The target is a DUF1508 domain-containing protein from Bacillales.

Target sequence: MLELVKDIYSPSKAYKVEINKRSRDGLLEIDAYFWDSKWETWLQTSTGFSLTDNIDRAMAIAKEKLRVCSGEIIE

Starting nanobody, numbered sequentially: QVQLQESGGGLVQAGGSLRLSCAASGSTSLLDIMGWYRQAPGKQRELVAVIGGELKIYADSVKGRFTISRDNAKNTVYLQMDSLRPEDTAVYYCNAESTYRPGLEYWGQGTQVTVSS

This is the structural model for those sequences.
Amino acid sequence: MLELVKDIYSPSKAYKVEINKRSRDGLLEIDAYFWDSKWETWLQTSTGFSLTDNIDRAMAIAKEKLRVCSGEIIE
Amino acid sequence: QVQLQESGGGLVQAGGSLRLSCAASGSTSLLDIMGWYRQAPGKQRELVAVIGGELKIYADSVKGRFTISRDNAKNTVYLQMDSLRPEDTAVYYCNAESTYRPGLEYWGQGTQVTVSS
Repeated sequence: MLELVKDIYSPSKAYKVEINKRSRDGLLEIDAYFWDSKWETWLQTSTGFSLTDNIDRAMAIAKEKLRVCSGEIIE
Repeated sequence: QVQLQESGGGLVQAGGSLRLSCAASGSTSLLDIMGWYRQAPGKQRELVAVIGGELKIYADSVKGRFTISRDNAKNTVYLQMDSLRPEDTAVYYCNAESTYRPGLEYWGQGTQVTVSS
């Protein structure tokens, strides 16, 4: 079971990264998605999720994943 | 299609050491996170440690006493448990999961660790 903690979007809104807390161990999963306009849904990128136990580190990871998958400038 | 087999549990006096092993067999190519969880009687299962790539995360209660490591050639993860305490008594479970396919995971059957005072 995953609980959304926070998400961030690329400037174009074509990409997002979610930080989810998992019930089984309380760790934070960080995963990136792109918007598929053909199917009107968010799909995972090919980069697999990351794990951490710290929300500040999770935000840093999320921003880096967003930079890599979107190629956009992320503050 | 994947089996996890724990070994190395047993009875040990407080202050002693044990080394747990978990061997993964089968179609393991997508399983890039492995870890140890434990469950004491009457308590919920809790994280002990996870390893994947350069990632290592430990529960606060075991930091400095337990060390997780992995032998990629053998598809085996280890938990070195030092300075054992009676409160470490639990069934220890190996887990493997995929970061590329969320929800794809496997559990071992568990191995008992009993720490006598």

Every structure and binding change here is computed rather than measured.

## Mutant 1: E97W

We begin in the binder's CDR3, where E97 forms salt bridges with target R22 and R24, close to the target's like-charged E29. For E97W, the predicted effect on binding is strongly unfavorable. The model finds no convincing pose, probably because a bulky, neutral ring cannot replace the charge that pairs with those arginines.

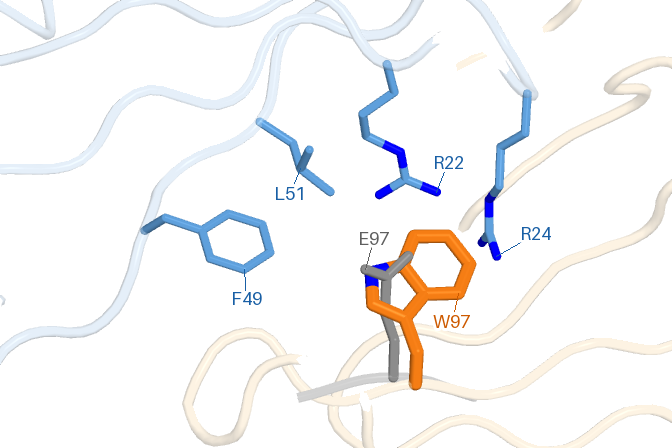
E97W near target R22, R24, F49 and L51, with the old side chain gray, the new orange and the target blue. Only one of the repeated predictions is pictured each time, with dashes for its possible hydrogen bonds; only those that persist from model to model count as bonds in the text.

## Mutant 2: L55E+I57V+N95D

Binder L55 rests on target L51, I57 covers target L27, L51, T52 and D53, and N95 hydrogen-bonds to target R24. This mutant shows a predicted loss in affinity. E55 and D95 gain salt bridges with target R57 and R24 respectively, but V57 keeps only D53. Lost hydrophobic packing may outweigh the new charge pairs.

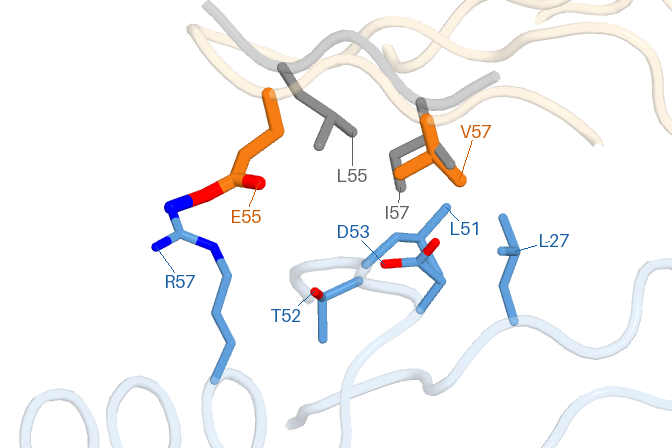
I57V and L55E beside target L27, L51, T52, D53 and R57.

## Mutant 3: S98D+T99L+E105W

Back in CDR3, S98 grazes target F49, T99 lies against target G48 and F49 with a backbone hydrogen bond to the latter, and E105 pairs with target R24. The model expects binding to fall sharply. No reliable complex emerges, and we cannot separate the three swaps here.

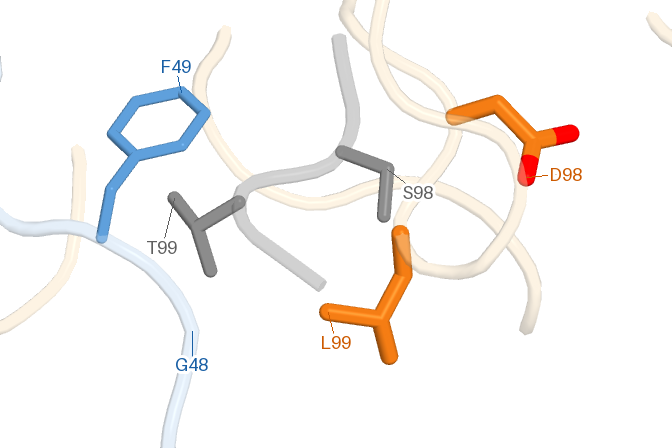
T99L and S98D overlaid on the working design's pose, with target G48 and F49.

## Mutant 4: E97R

Now we reverse the charge of binder E97, the partner of target R22 and R24. The computed verdict on binding is strongly unfavorable. The nanobody has no dependable placement, plausibly because the new arginine repels the target's own.

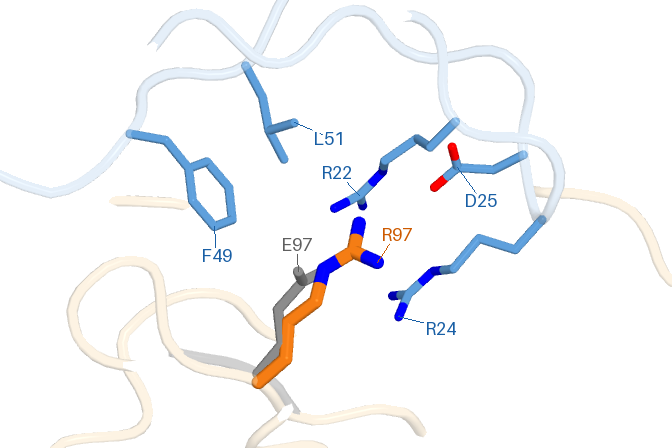
E97R overlaid on the working design's pose, near target R22, R24 and D25.

## Mutant 5: E105Y

Binder E105, which also forms a salt bridge with target R24, becomes tyrosine. The modelled result is a large loss in affinity. No clear pose remains, suggesting that R24 needs this acid as well as binder E97.

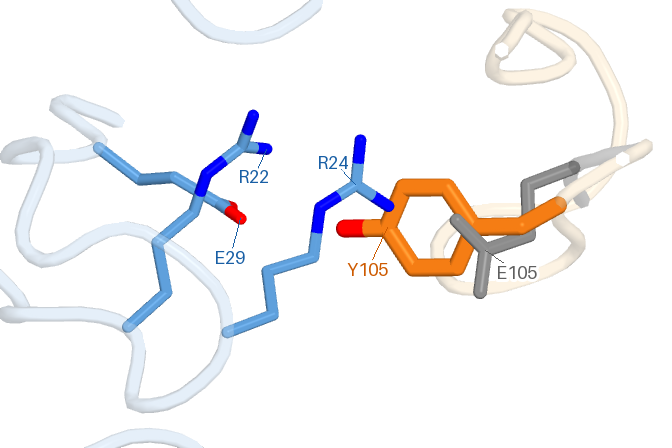
E105Y overlaid on the working design's pose, with target R22, R24 and E29.

## Mutant 6: P102T

Binder P102 sits against target Q44 and F49. With threonine here, the model expects binding to fall. T102 hydrogen-bonds to Q44 but leaves F49. Proline's ring probably suits that aromatic surface better, and may also steady CDR3.

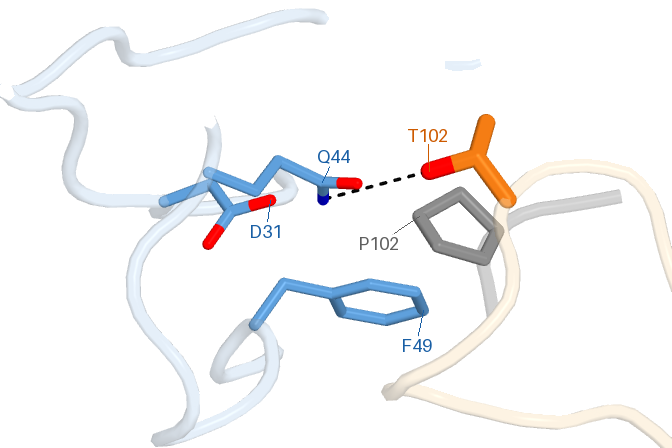
P102T with target D31, Q44 and F49.

## Mutant 7: L55W+T99D+Y100N

Binder L55 touches target L51, T99 meets target G48 and F49, and Y100 lies over target T47 and G48. The prediction for binding is unfavorable. W55 and D99 preserve their positions' contacts, but N100 only skims the target, and binder P102 loses F49. Thinner packing along CDR3 may be responsible, though no swap is isolated.

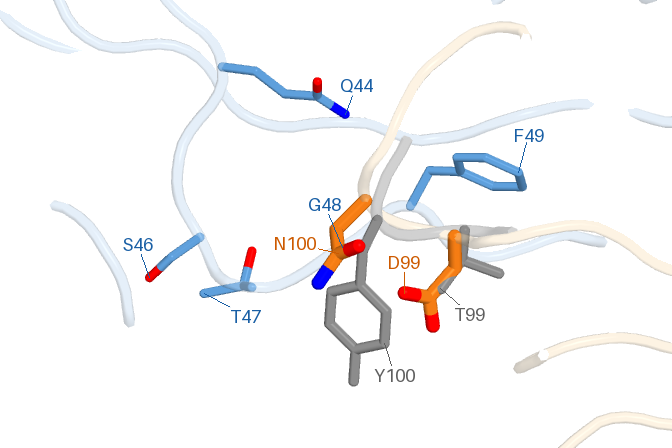
T99D and Y100N with target Q44, S46, T47, G48 and F49.

## Mutant 8: S98H

Here the swap is at binder S98, which only brushes target F49. Histidine brings a large predicted loss in affinity, and the model cannot settle on a complex. So faint a contact doesn't explain this; perhaps the loop has no room for a ring.

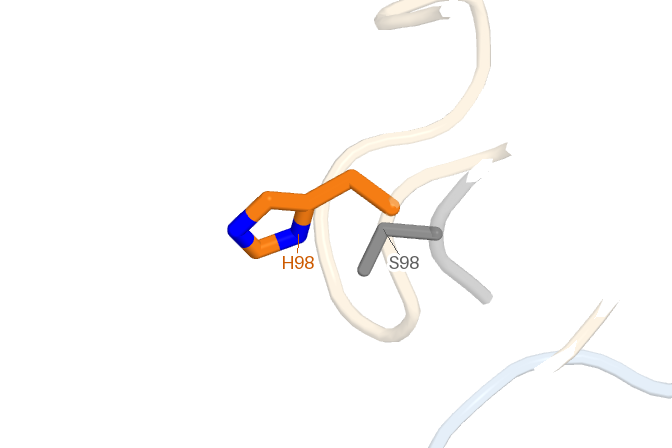
S98H, with no target residue near enough to draw.

## Mutant 9: T99S

This swap removes a methyl group from binder T99, which contacts target G48 and pairs backbones with F49. The model expects binding to rise. S99 keeps those contacts and adds a backbone hydrogen bond to target Q44, while binder I33 reaches F49. The smaller side chain may let the loop settle more snugly. T99S enters the working design.

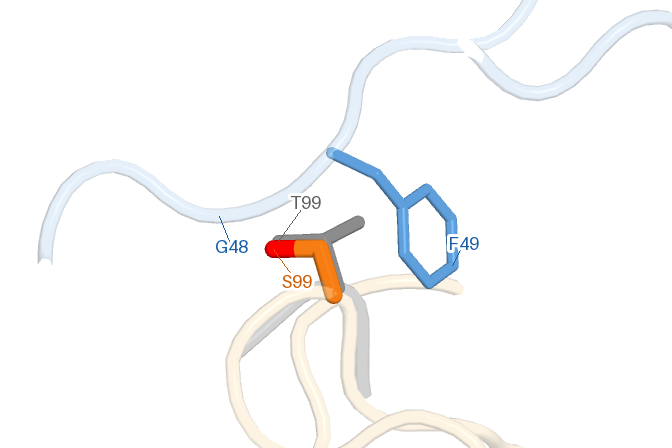
T99S beside target G48 and F49.

## Mutant 10: L55V+S98T+S99A

Binder L55 leans on target L51, S98 grazes target F49, and S99 engages target Q44, G48 and F49. The computed call on binding is unfavorable. V55 hardly reaches L51, T98 still grazes F49, and A99 retains only F49. Binder P102 loses its packing, although R101 gains a salt bridge with target E29. Again, a new charge pair seems not to repay a looser fit.

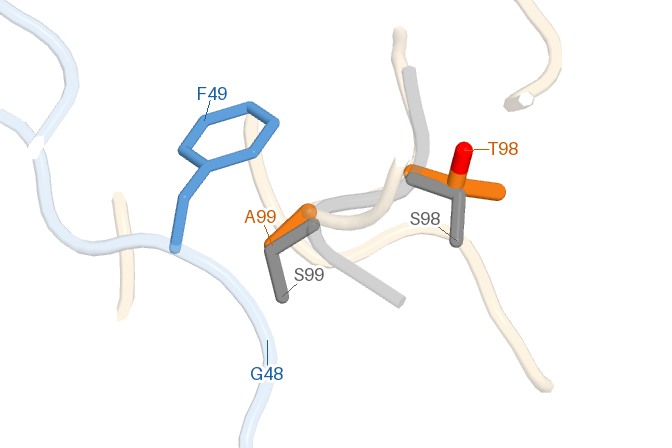
S99A and S98T beside target G48 and F49.

## Mutant 11: V50P+I57V+E97I

In CDR2, V50 lightly touches target L27, and I57 spans target L27 and L51 through D53. In CDR3, E97 holds target R22 and R24. Together, the swaps give a large predicted loss in affinity, with no trustworthy pose. Given the earlier single swaps, losing E97 could suffice, though proline might also distort the binder's backbone.

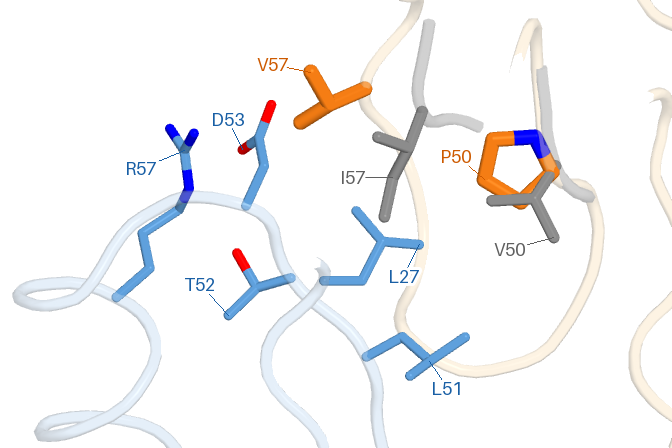
I57V and V50P overlaid on the working design's pose, near target L27, L51, T52 and D53.

## Mutant 12: G52Q+L55I+Y100K

Binder G52 has no lasting contact, L55 meets target L51, and Y100 covers target T47 and G48. The model expects binding to rise. Q52 now hydrogen-bonds to the backbone of target F49 and L51, while I55 only brushes L51 and K100 keeps T47. Glutamine's long reach and amide group plausibly supply the gain, but we cannot credit it alone. All three swaps join the working design.

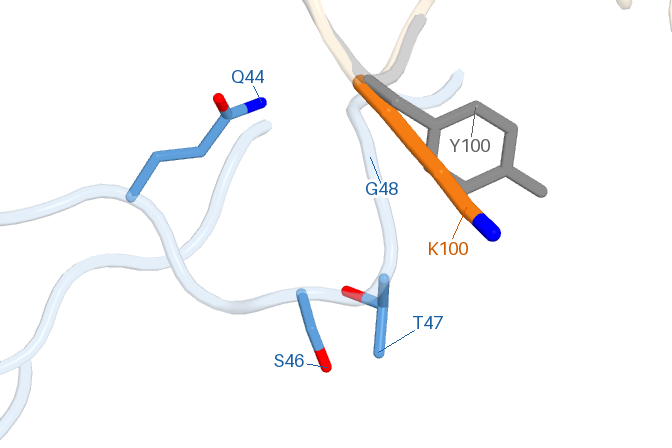
Y100K with target Q44, S46, T47 and G48.

## Mutant 13: I33R

We turn to CDR1, where I33 nestles against target F49 and L51. The predicted effect of arginine on binding is strongly unfavorable. No credible complex forms, probably because a long, charged side chain fits poorly against this hydrophobic patch.

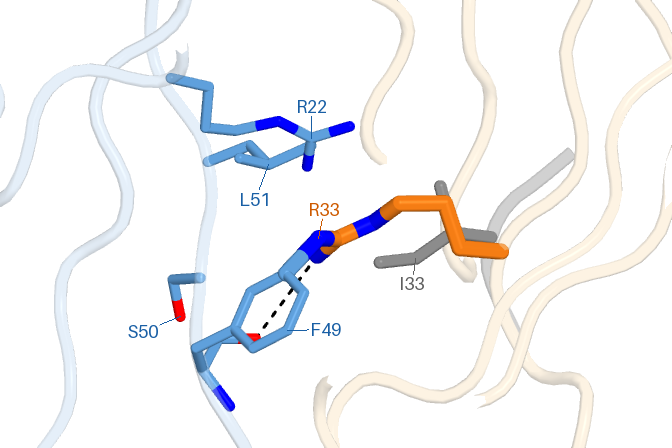
I33R with target R22, F49, S50 and L51.

## Mutant 14: E97Y

Tyrosine now replaces binder E97 opposite target R22 and R24. We see a large computed loss in affinity, and the pose is uncertain. A hydroxyl apparently cannot stand in for a carboxylate, the group that tryptophan, arginine and isoleucine also lack.

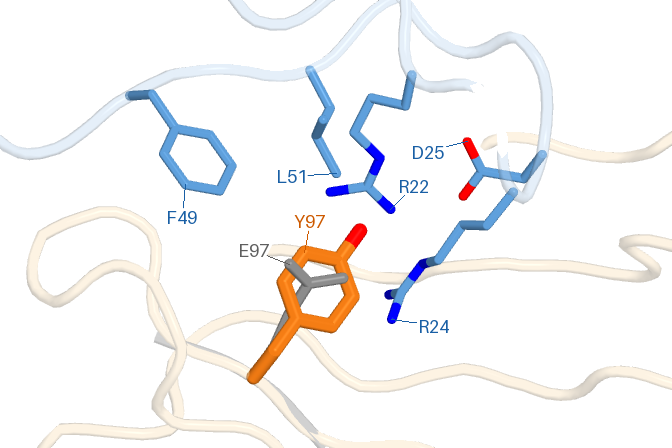
E97Y overlaid on the working design's pose, near target R22, R24 and D25.

## Mutant 15: N95S

Binder N95 hydrogen-bonds to target R24. With serine, the model expects binding to hold about level. S95 makes no persistent contact, so that bond looks dispensable, perhaps because R24 has other partners. The working design keeps N95.

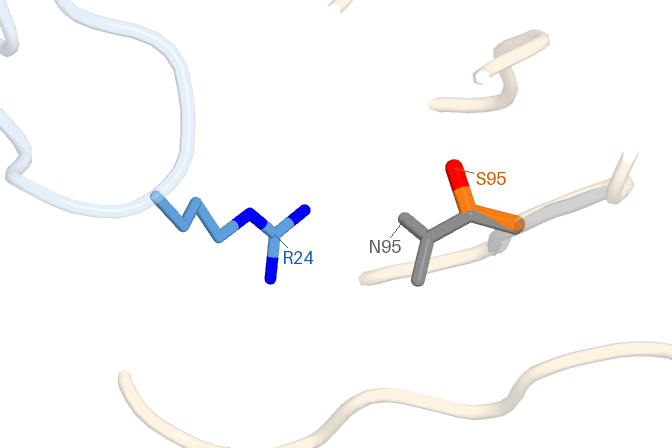
N95S with target R24.

## Mutant 16: S99L

Binder S99 lies against target G48 and F49, making backbone hydrogen bonds with Q44 and F49. For leucine, the predicted effect on binding is strongly unfavorable. L99 still touches F49 but loses those bonds, and binder K100 and P102 lose their packing. The extra bulk likely pushes the loop away.

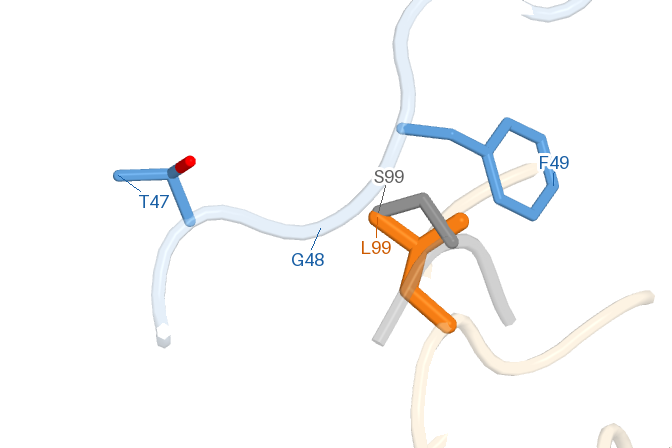
S99L with target T47, G48 and F49.

## What this target wants

Our best design carries G52Q+L55I+T99S+Y100K. It is predicted to bind far better than the start, with a confidently modelled interface.

Final sequence: QVQLQESGGGLVQAGGSLRLSCAASGSTSLLDIMGWYRQAPGKQRELVAVIQGEIKIYADSVKGRFTISRDNAKNTVYLQMDSLRPEDTAVYYCNAESSKRPGLEYWGQGTQVTVSS

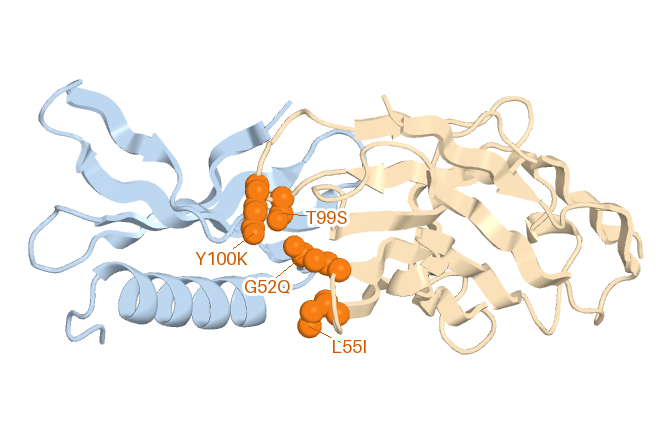
The final complex, with the target pale blue, the binder pale orange and the changed side chains as orange spheres.

So what do the predictions favor? First, glutamates at binder positions 97 and 105, facing the target's R22 and R24 patch. Second, hydrophobic cover for target L27, F49 and L51, supplied by binder I33, I57 and P102. Third, backbone hydrogen bonding around target F49, with a small serine at binder 99 and probably glutamine at 52. Framework Y37 and L47 also make contacts, but remain untested.

Binder position 95 accepts serine, and 55 and 100 can change in at least one combination. The predictions argue against removing either glutamate, putting arginine at 33, adding bulk at 98 or 99, or trading close packing for new salt bridges.